# Editing a minibinder against a Gcp-like domain-containing protein

The target is a Gcp-like domain-containing protein from Metamycoplasma.

Target sequence: MNLFIETCLDDLYLILFKNNGKIVSKIKLNDITKKTDIFFENLNYVLNEAEIQINEVKKIYVTKGPGSFNGSRIGFLFARTIAQISDSELFTIPTYILFYVQHLLMFFPKSIINIKANKHSIYKITLSDNLKKISMELIMNENNYEKLNYDLFEKNIFTYLNFSKKVDKDNLLKEELIYLSNPQIGELKW

Starting binder: MSEYEYEFTIIITSNAKKGAYLIAFAGMEPEELNESPGKKRIEKFIDSALKVFGFSEEERKEIIEELKEKVEKNPNGTVSLKVRKRR

Here is the predicted structure of the unmutated complex.
């Protein structure tokens, strides 16, 4: 069983799918501002609907930003935690890669991808040289940011996720979120 | 092969004057569950997380009760509890 976690954008999106691309269970909650409060409840829902436990999820795909600061943290850190404490494999993907693939599938490739950071700011991502050069800056949010087409994603799930990076067990703690600011947070003890 | 499916630590940093709590699991950065006067919101969050890890209702109640006791003894500091889920 495979799990895809997207919490960096406007929505809470969790999807369970088989290696053949068959979708088993999903949830999409629109415009969630406090994703941490409801993340585990909704993950429990998706697992229960599929009648599986989390230890049956052998591959976890997660977006690692840029995007919503708190939203990206709960999804990414959970995925990394499961990979750290179990035999599950971690795959990470930047949010702008989802939109890169979406634009290709829609026959409308773009070199500039805008991703909402918060109500005031957008990440403007410039792609060049076939993804070899990537630049990012924060700009004013004028409601000019990308929206994920979930139907297109679900019909082409491996076309998107084949762009993900497998994270080796020895490198899990080196895998980090993509962001431009560093807000105050407490340190964790292991 | 370990006899445990999962082994990790739950960390709670409390500020009883502000009713603020910061919660971390192994490999997770702290989450601040702001300002509920009661601990009910924190309990629901921890219970939901433990449920994902496959802990039984009885196991979750015991873990949460132990965490509550630790927080009561140190209401303006940091407490931790190692938890284990058998295979």

Every structure and binding effect described here is a computed prediction, and none has been measured.

## Round 1: Leu22→Asn

Binder Leu22, on the second strand, makes no lasting contact with the target. The Asn variant shows a large gain in predicted affinity and becomes the running best.

Asn22 has no stable partner either, but binder Phe8, Phe25 and Met28 now meet target Ile85, Thr81 and Phe78, respectively, while binder Val52 leaves Phe78. The benefit is probably indirect, arising from how the strands settle against the target.

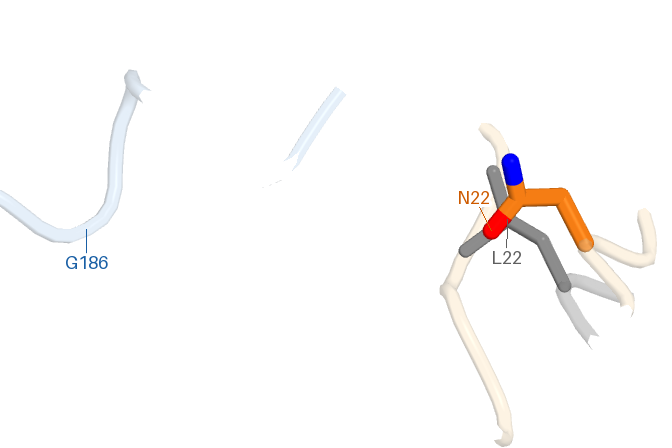
Leu22→Asn, with the old side chain in gray, the new one in orange and target Gly186 in blue. The close-ups each come from a single predicted structure, whose polar contacts are dashed; a bond that most other predictions lack is treated as absent in the text.

## Round 2: Ser36→Thr

Binder Ser36 lies in a loop, without a regular partner on the target. The sequence containing Thr is predicted to bind more loosely than the running best.

Thr36 finds no partner, and binder Phe8, Phe25 and Phe45 each lose a contact. Its branched side chain may bend the loop enough to disturb packing elsewhere.

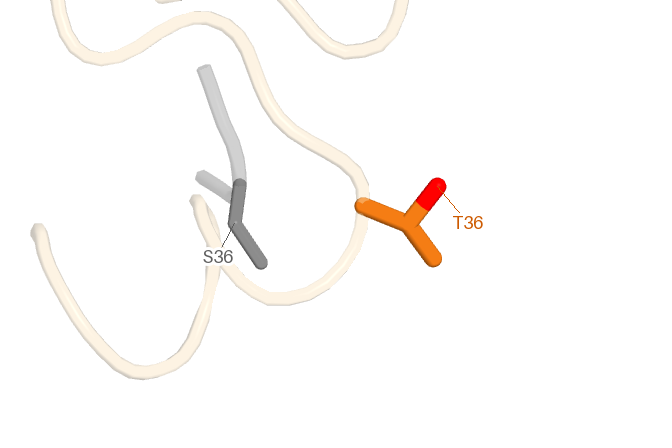
Ser36→Thr, with the old binder overlaid on the new pose and no target residue near enough to draw.

## Round 3: Tyr6→Gln

On the binder's first strand, Tyr6 rests against target Ile85 and Ser86 and hydrogen-bonds to the backbone of target Asn55. Given Gln, the variant is expected to fall far short of the running best.

No reliable bound arrangement emerges. Gln can form hydrogen bonds, but probably cannot replace the ring's reach and broad packing surface.

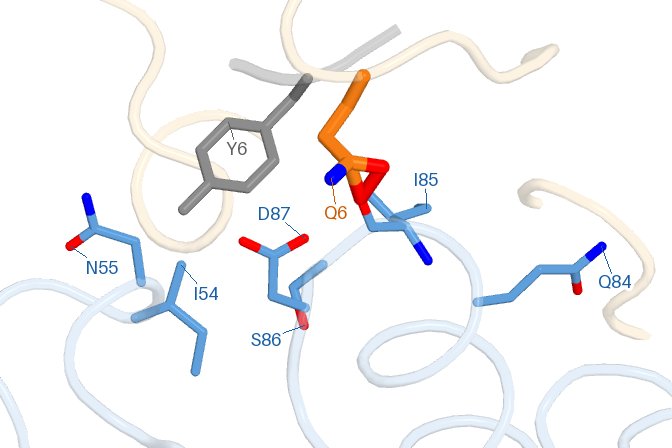
Tyr6→Gln beside target Ile54, Asn55, Ile85 and Ser86.

## Round 4: Glu29→Trp

Binder loop residue Glu29 lies against target Leu77. Modelled with Trp there, the design loses affinity.

Trp29 only grazes target Leu173. The contacts gained in round 1 disappear, and binder Glu35 approaches the similarly negative target Asp37. The bulky ring seems to rearrange the interface without finding a place of its own.

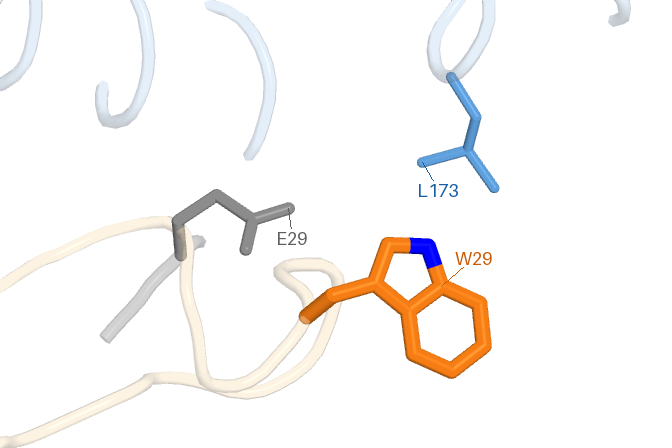
Glu29→Trp near target Leu173, with the old binder overlaid on the new pose.

## Round 5: Phe53→Arg

Phe53, on the binder's first helix, nestles against target Ile82 and Ile85. The sequence containing Arg is predicted to bind much more loosely.

The binder can no longer be placed with confidence. A likely cause is that the target's isoleucines offer nothing to compensate for burying a charge.

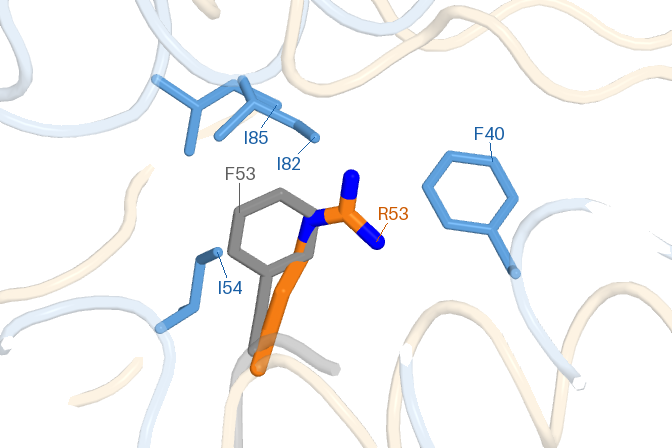
Phe53→Arg overlaid on the earlier pose, with target Phe40, Ile54, Ile82 and Ile85.

## Round 6: Thr13→Lys

Binder Thr13, on the first strand, has no persistent target contact. Given Lys, the variant is expected to surpass the running best, and the edit is carried forward alongside Asn22.

Lys13 makes no lasting contact either, but the binder shifts. Its Ala26 meets target Gln84 and Ile85, its Glu32 meets target Leu77, and its Met28 leaves target Thr81. The new packing may account for the gain, though the contacts do not explain the shift.

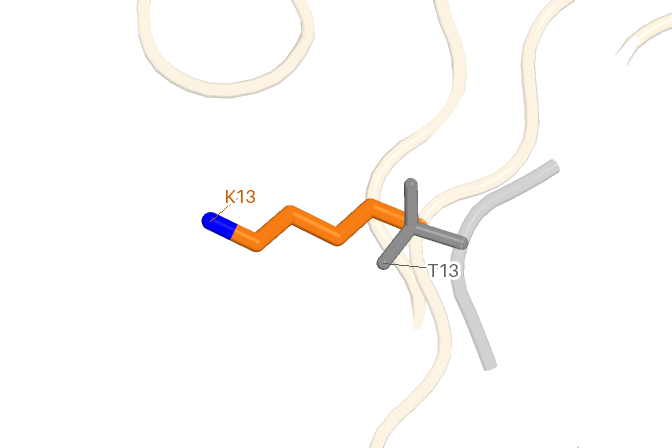
Thr13→Lys, with no target residue close enough to show.

## Round 7: Phe45→His

From the first helix, binder Phe45 touches target Thr36, Phe40 and Phe78. The His variant shows a large loss in computed affinity.

His45 keeps the first two partners and hydrogen-bonds to the Thr36 backbone, but loses Phe78. Binder Tyr6, Phe25 and Ala26 also shed contacts. New polar contacts here and elsewhere apparently cannot repay the cost of placing a polar ring in a largely nonpolar patch.

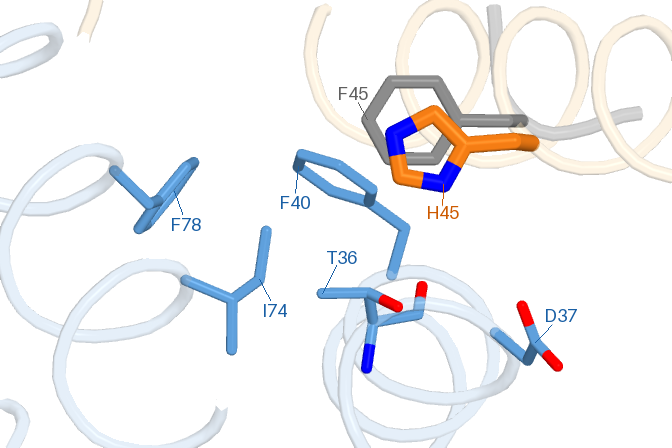
Phe45→His among target Thr36, Asp37, Phe40, Ile74 and Phe78.

## Round 8: Ala26→Arg

Binder Ala26 sits in a loop against target Gln84 and Ile85. With Arg, the sequence is predicted to bind less tightly.

Arg26 merely brushes Gln84, and binder Leu33 comes away from target Leu77. The long, charged side chain may be hard to accommodate where the loop runs close to the target helix.

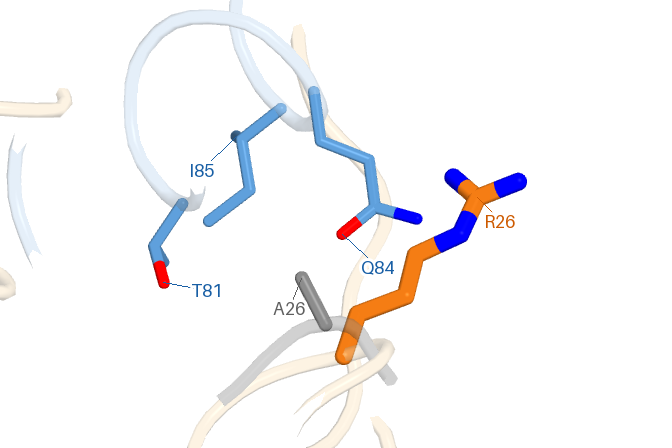
Ala26→Arg beside target Thr81, Gln84 and Ile85.

## Round 9: Met28→Glu

In the same binder loop, Met28 leans on target Leu77. Given Glu, the variant is expected to fall short of the running best.

Glu28 hydrogen-bonds to target Thr81, but binder Glu32 loses both target Leu77 and its salt bridge to target Arg80, while binder Leu33 leaves target Ile74. Another negative charge may unsettle this already acidic loop.

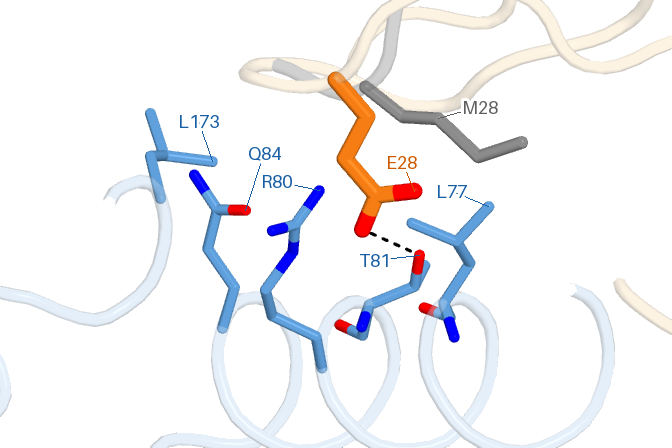
Met28→Glu with target Leu77, Arg80 and Thr81.

## Round 10: Glu35→Gln

Binder loop residue Glu35 touches target Lys34 and Thr36, hydrogen-bonding to the latter's side chain and backbone. The Gln variant shows essentially no change in predicted affinity, so the running best keeps Glu.

Gln35 retains hydrogen bonding to Thr36, while binder Leu33 loses target Ile74. The charge at this position appears dispensable.

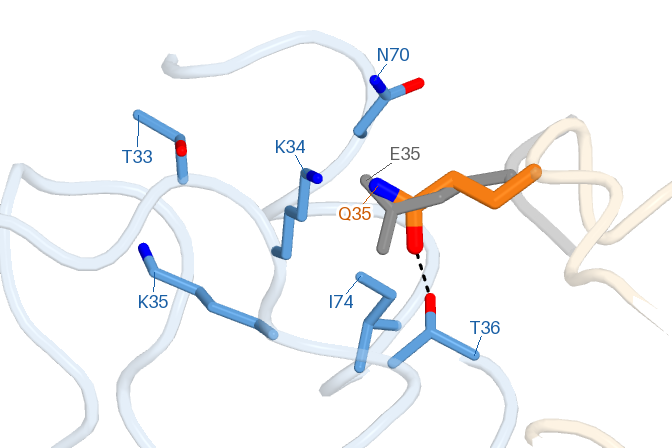
Glu35→Gln near target Lys34, Thr36 and Ile74.

## Round 11: Arg41→Ile

Binder Arg41, on the first helix, lies against target Asp37 and forms a salt bridge with it. The sequence containing Ile is predicted to bind far more weakly.

Ile41 hardly reaches Asp37, and binder Tyr6, Ala26 and Leu33 each lose a contact. Ile cannot pair with a carboxylate, and the wider losses suggest that the salt bridge helps position the whole binder.

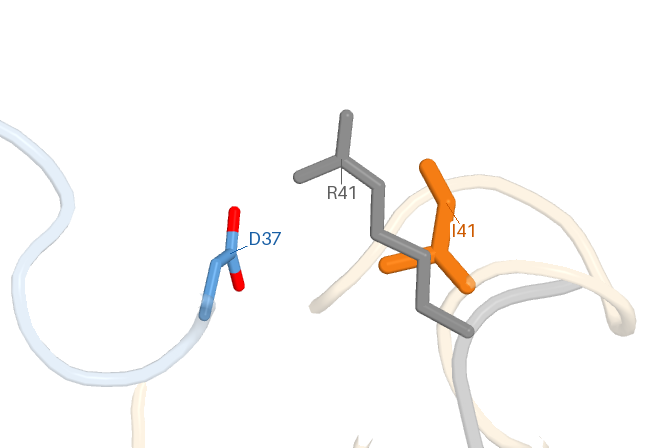
Arg41→Ile opposite target Asp37.

## Round 12: Ala26→Asn

This edit returns to binder Ala26, which contacts target Gln84 and Ile85. Given Asn, the variant is expected to roughly equal the running best, and Ala stays.

Asn26 touches both partners only lightly, and the other contacts hold. A modest, neutral side chain seems easier to fit here than Arg, without adding anything.

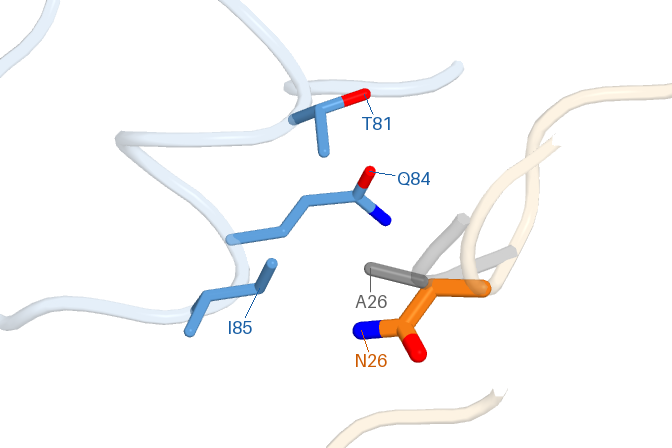
Ala26→Asn beside target Thr81, Gln84 and Ile85.

## Round 13: Gly27→Tyr

Binder loop residue Gly27 just skims target Leu173. Modelled against the target, the Tyr variant loses a great deal of affinity.

Tyr27 settles against target Gln84 and Leu173, but binder Phe25 and Ala26 lose their hold on target Thr81, Gln84 and Ile85. The loop may need glycine's small size or backbone freedom to seat those neighbours.

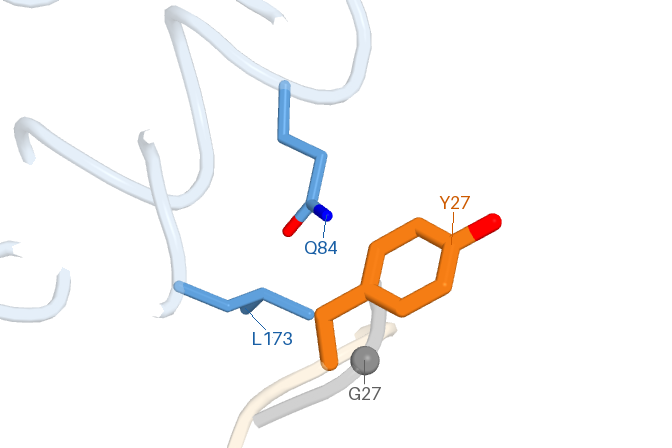
Gly27→Tyr with target Gln84 and Leu173.

## Round 14: Met28→Gly

Here binder Met28 gives up the side chain that touches target Leu77. The resulting sequence is predicted to bind more loosely.

Gly28 makes only glancing contact with target Arg80 and Leu173. Binder Lys44 loses its salt bridge to target Glu41, and binder Glu35 nears the like charge of target Asp37. Lost packing and a floppier loop could both contribute.

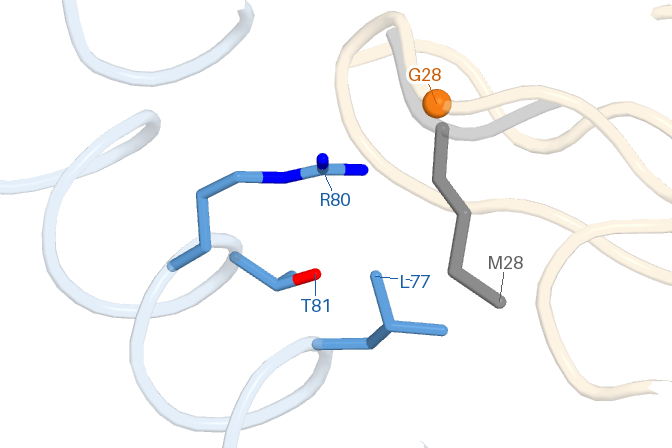
Met28→Gly near target Leu77, Arg80 and Thr81.

## Round 15: Phe53→Val

In the running best, binder Phe53 contacts target Ile54, Ile82 and Ile85. Given Val, the variant is expected to trail that design by a wide margin.

As with Arg, no dependable pose emerges. Val is nonpolar but short, which suggests that this isoleucine cluster needs bulk as well as hydrophobic character.

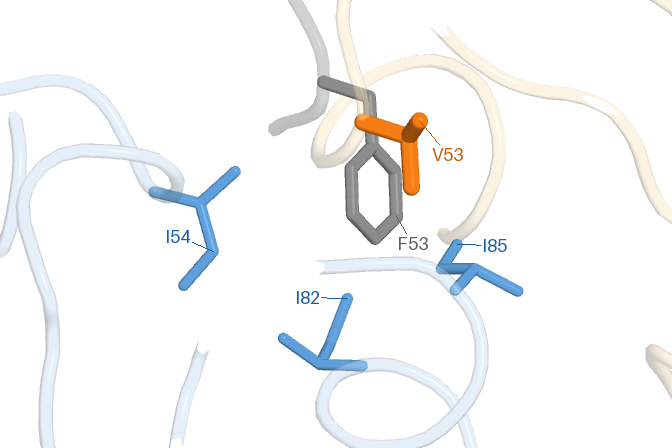
Phe53→Val facing target Ile54, Ile82 and Ile85.

## Round 16: Met28→Phe

Binder Met28, resting on target Leu77, now becomes aromatic. The variant shows a steep drop in predicted affinity.

Phe28 still touches Leu77, but the binder moves, and its Tyr6, Phe25 and Ala26 lose contacts. Taken with Glu and Gly, this suggests that the loop prefers a side chain that is both nonpolar and flexible.

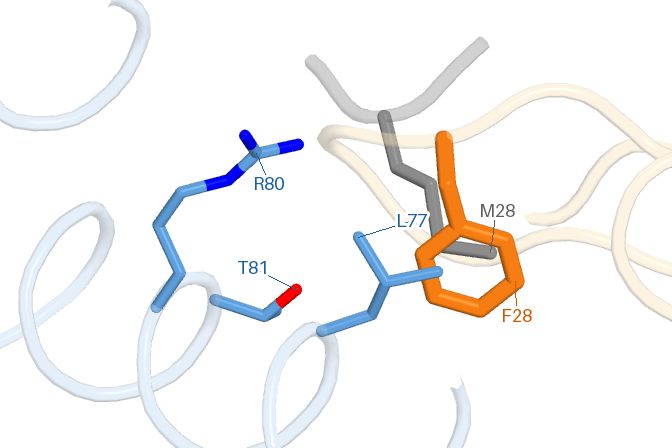
Met28→Phe beside target Leu77, Arg80 and Thr81.

## Round 17: Ala49→Val

On the first helix, binder Ala49 sits against target Phe40. The sequence containing Val is predicted to bind much less tightly.

Val49 contacts target Thr81 instead, and the pose shifts. Some new packing forms, but binder Tyr6 and Ala26 both leave target Ile85. There is probably too little room beside Phe40 for a branched side chain.

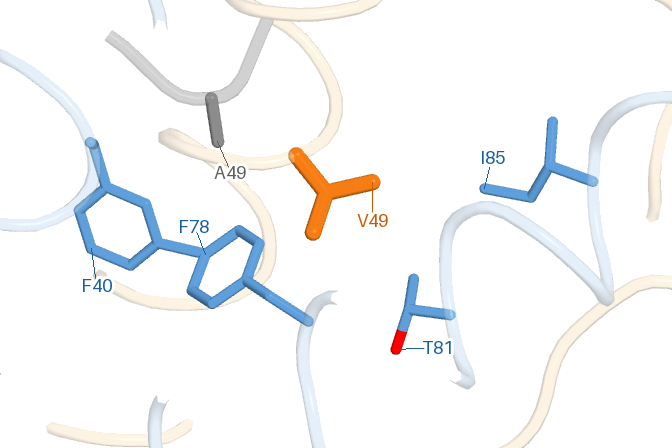
Ala49→Val among target Phe40, Phe78, Thr81 and Ile85.

## Round 18: Phe45→Ile

Binder Phe45, touching target Thr36, Phe40 and Phe78, trades its ring for a branched chain. Given Ile, the variant is expected to surpass the running best, and the edit is kept.

Ile45 lies against target Thr36 and Asp37, while binder Phe25 picks up target Phe78. The gain comes even though binder Met28 leaves target Leu77 and binder Glu35 nears Asp37. Set beside His, this suggests that nonpolar character matters more than a ring, and the smaller Ile may make room for Phe25.

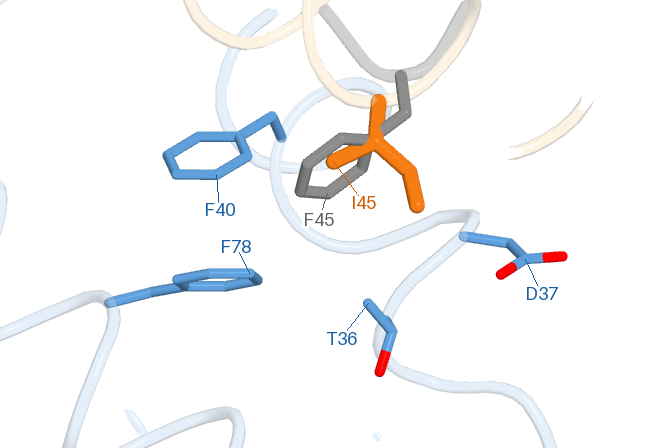
Phe45→Ile with target Thr36, Asp37, Phe40 and Phe78.

## The best design

The overall best carries Thr13→Lys/Leu22→Asn/Phe45→Ile. It is predicted to bind far better than the start, with a confidently modelled interface.

Final binder: MSEYEYEFTIIIKSNAKKGAYNIAFAGMEPEELNESPGKKRIEKIIDSALKVFGFSEEERKEIIEELKEKVEKNPNGTVSLKVRKRR

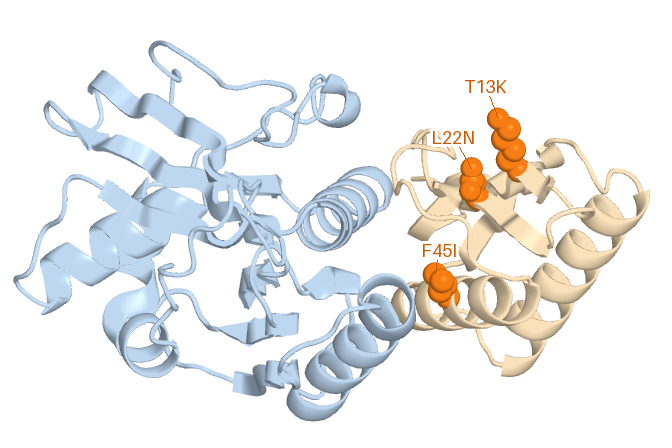
The final complex, with the target in pale blue, the binder in pale orange and its Lys13, Asn22 and Ile45 side chains as orange spheres.

## What this target wants from a binder

The predictions favor a closely fitted nonpolar core. Large aromatics at binder positions 6 and 53 cover the target patch around Ile54, Ile82 and Ile85. A small Ala at binder position 49 suits target Phe40, and position 45 does best with Ile among the residues tried. Binder Phe8, Phe25, Leu33 and Val52 add packing, though no edit tests them.

Around that core, the predictions favor binder Arg41 paired with target Asp37, and a binder loop with a compact residue at 26, Gly at 27 and Met at 28. Binder position 35 accepts Glu or Gln, while Lys13 and Asn22 appear to help indirectly.

The binder edits to avoid, by these predictions, are polar replacements at 6, 45 and 53, shrinking 53, removing the charge at 41, and adding bulk at 27, 28, 29, 36 or 49. A new local contact seems a poor trade when it unseats the packing around it.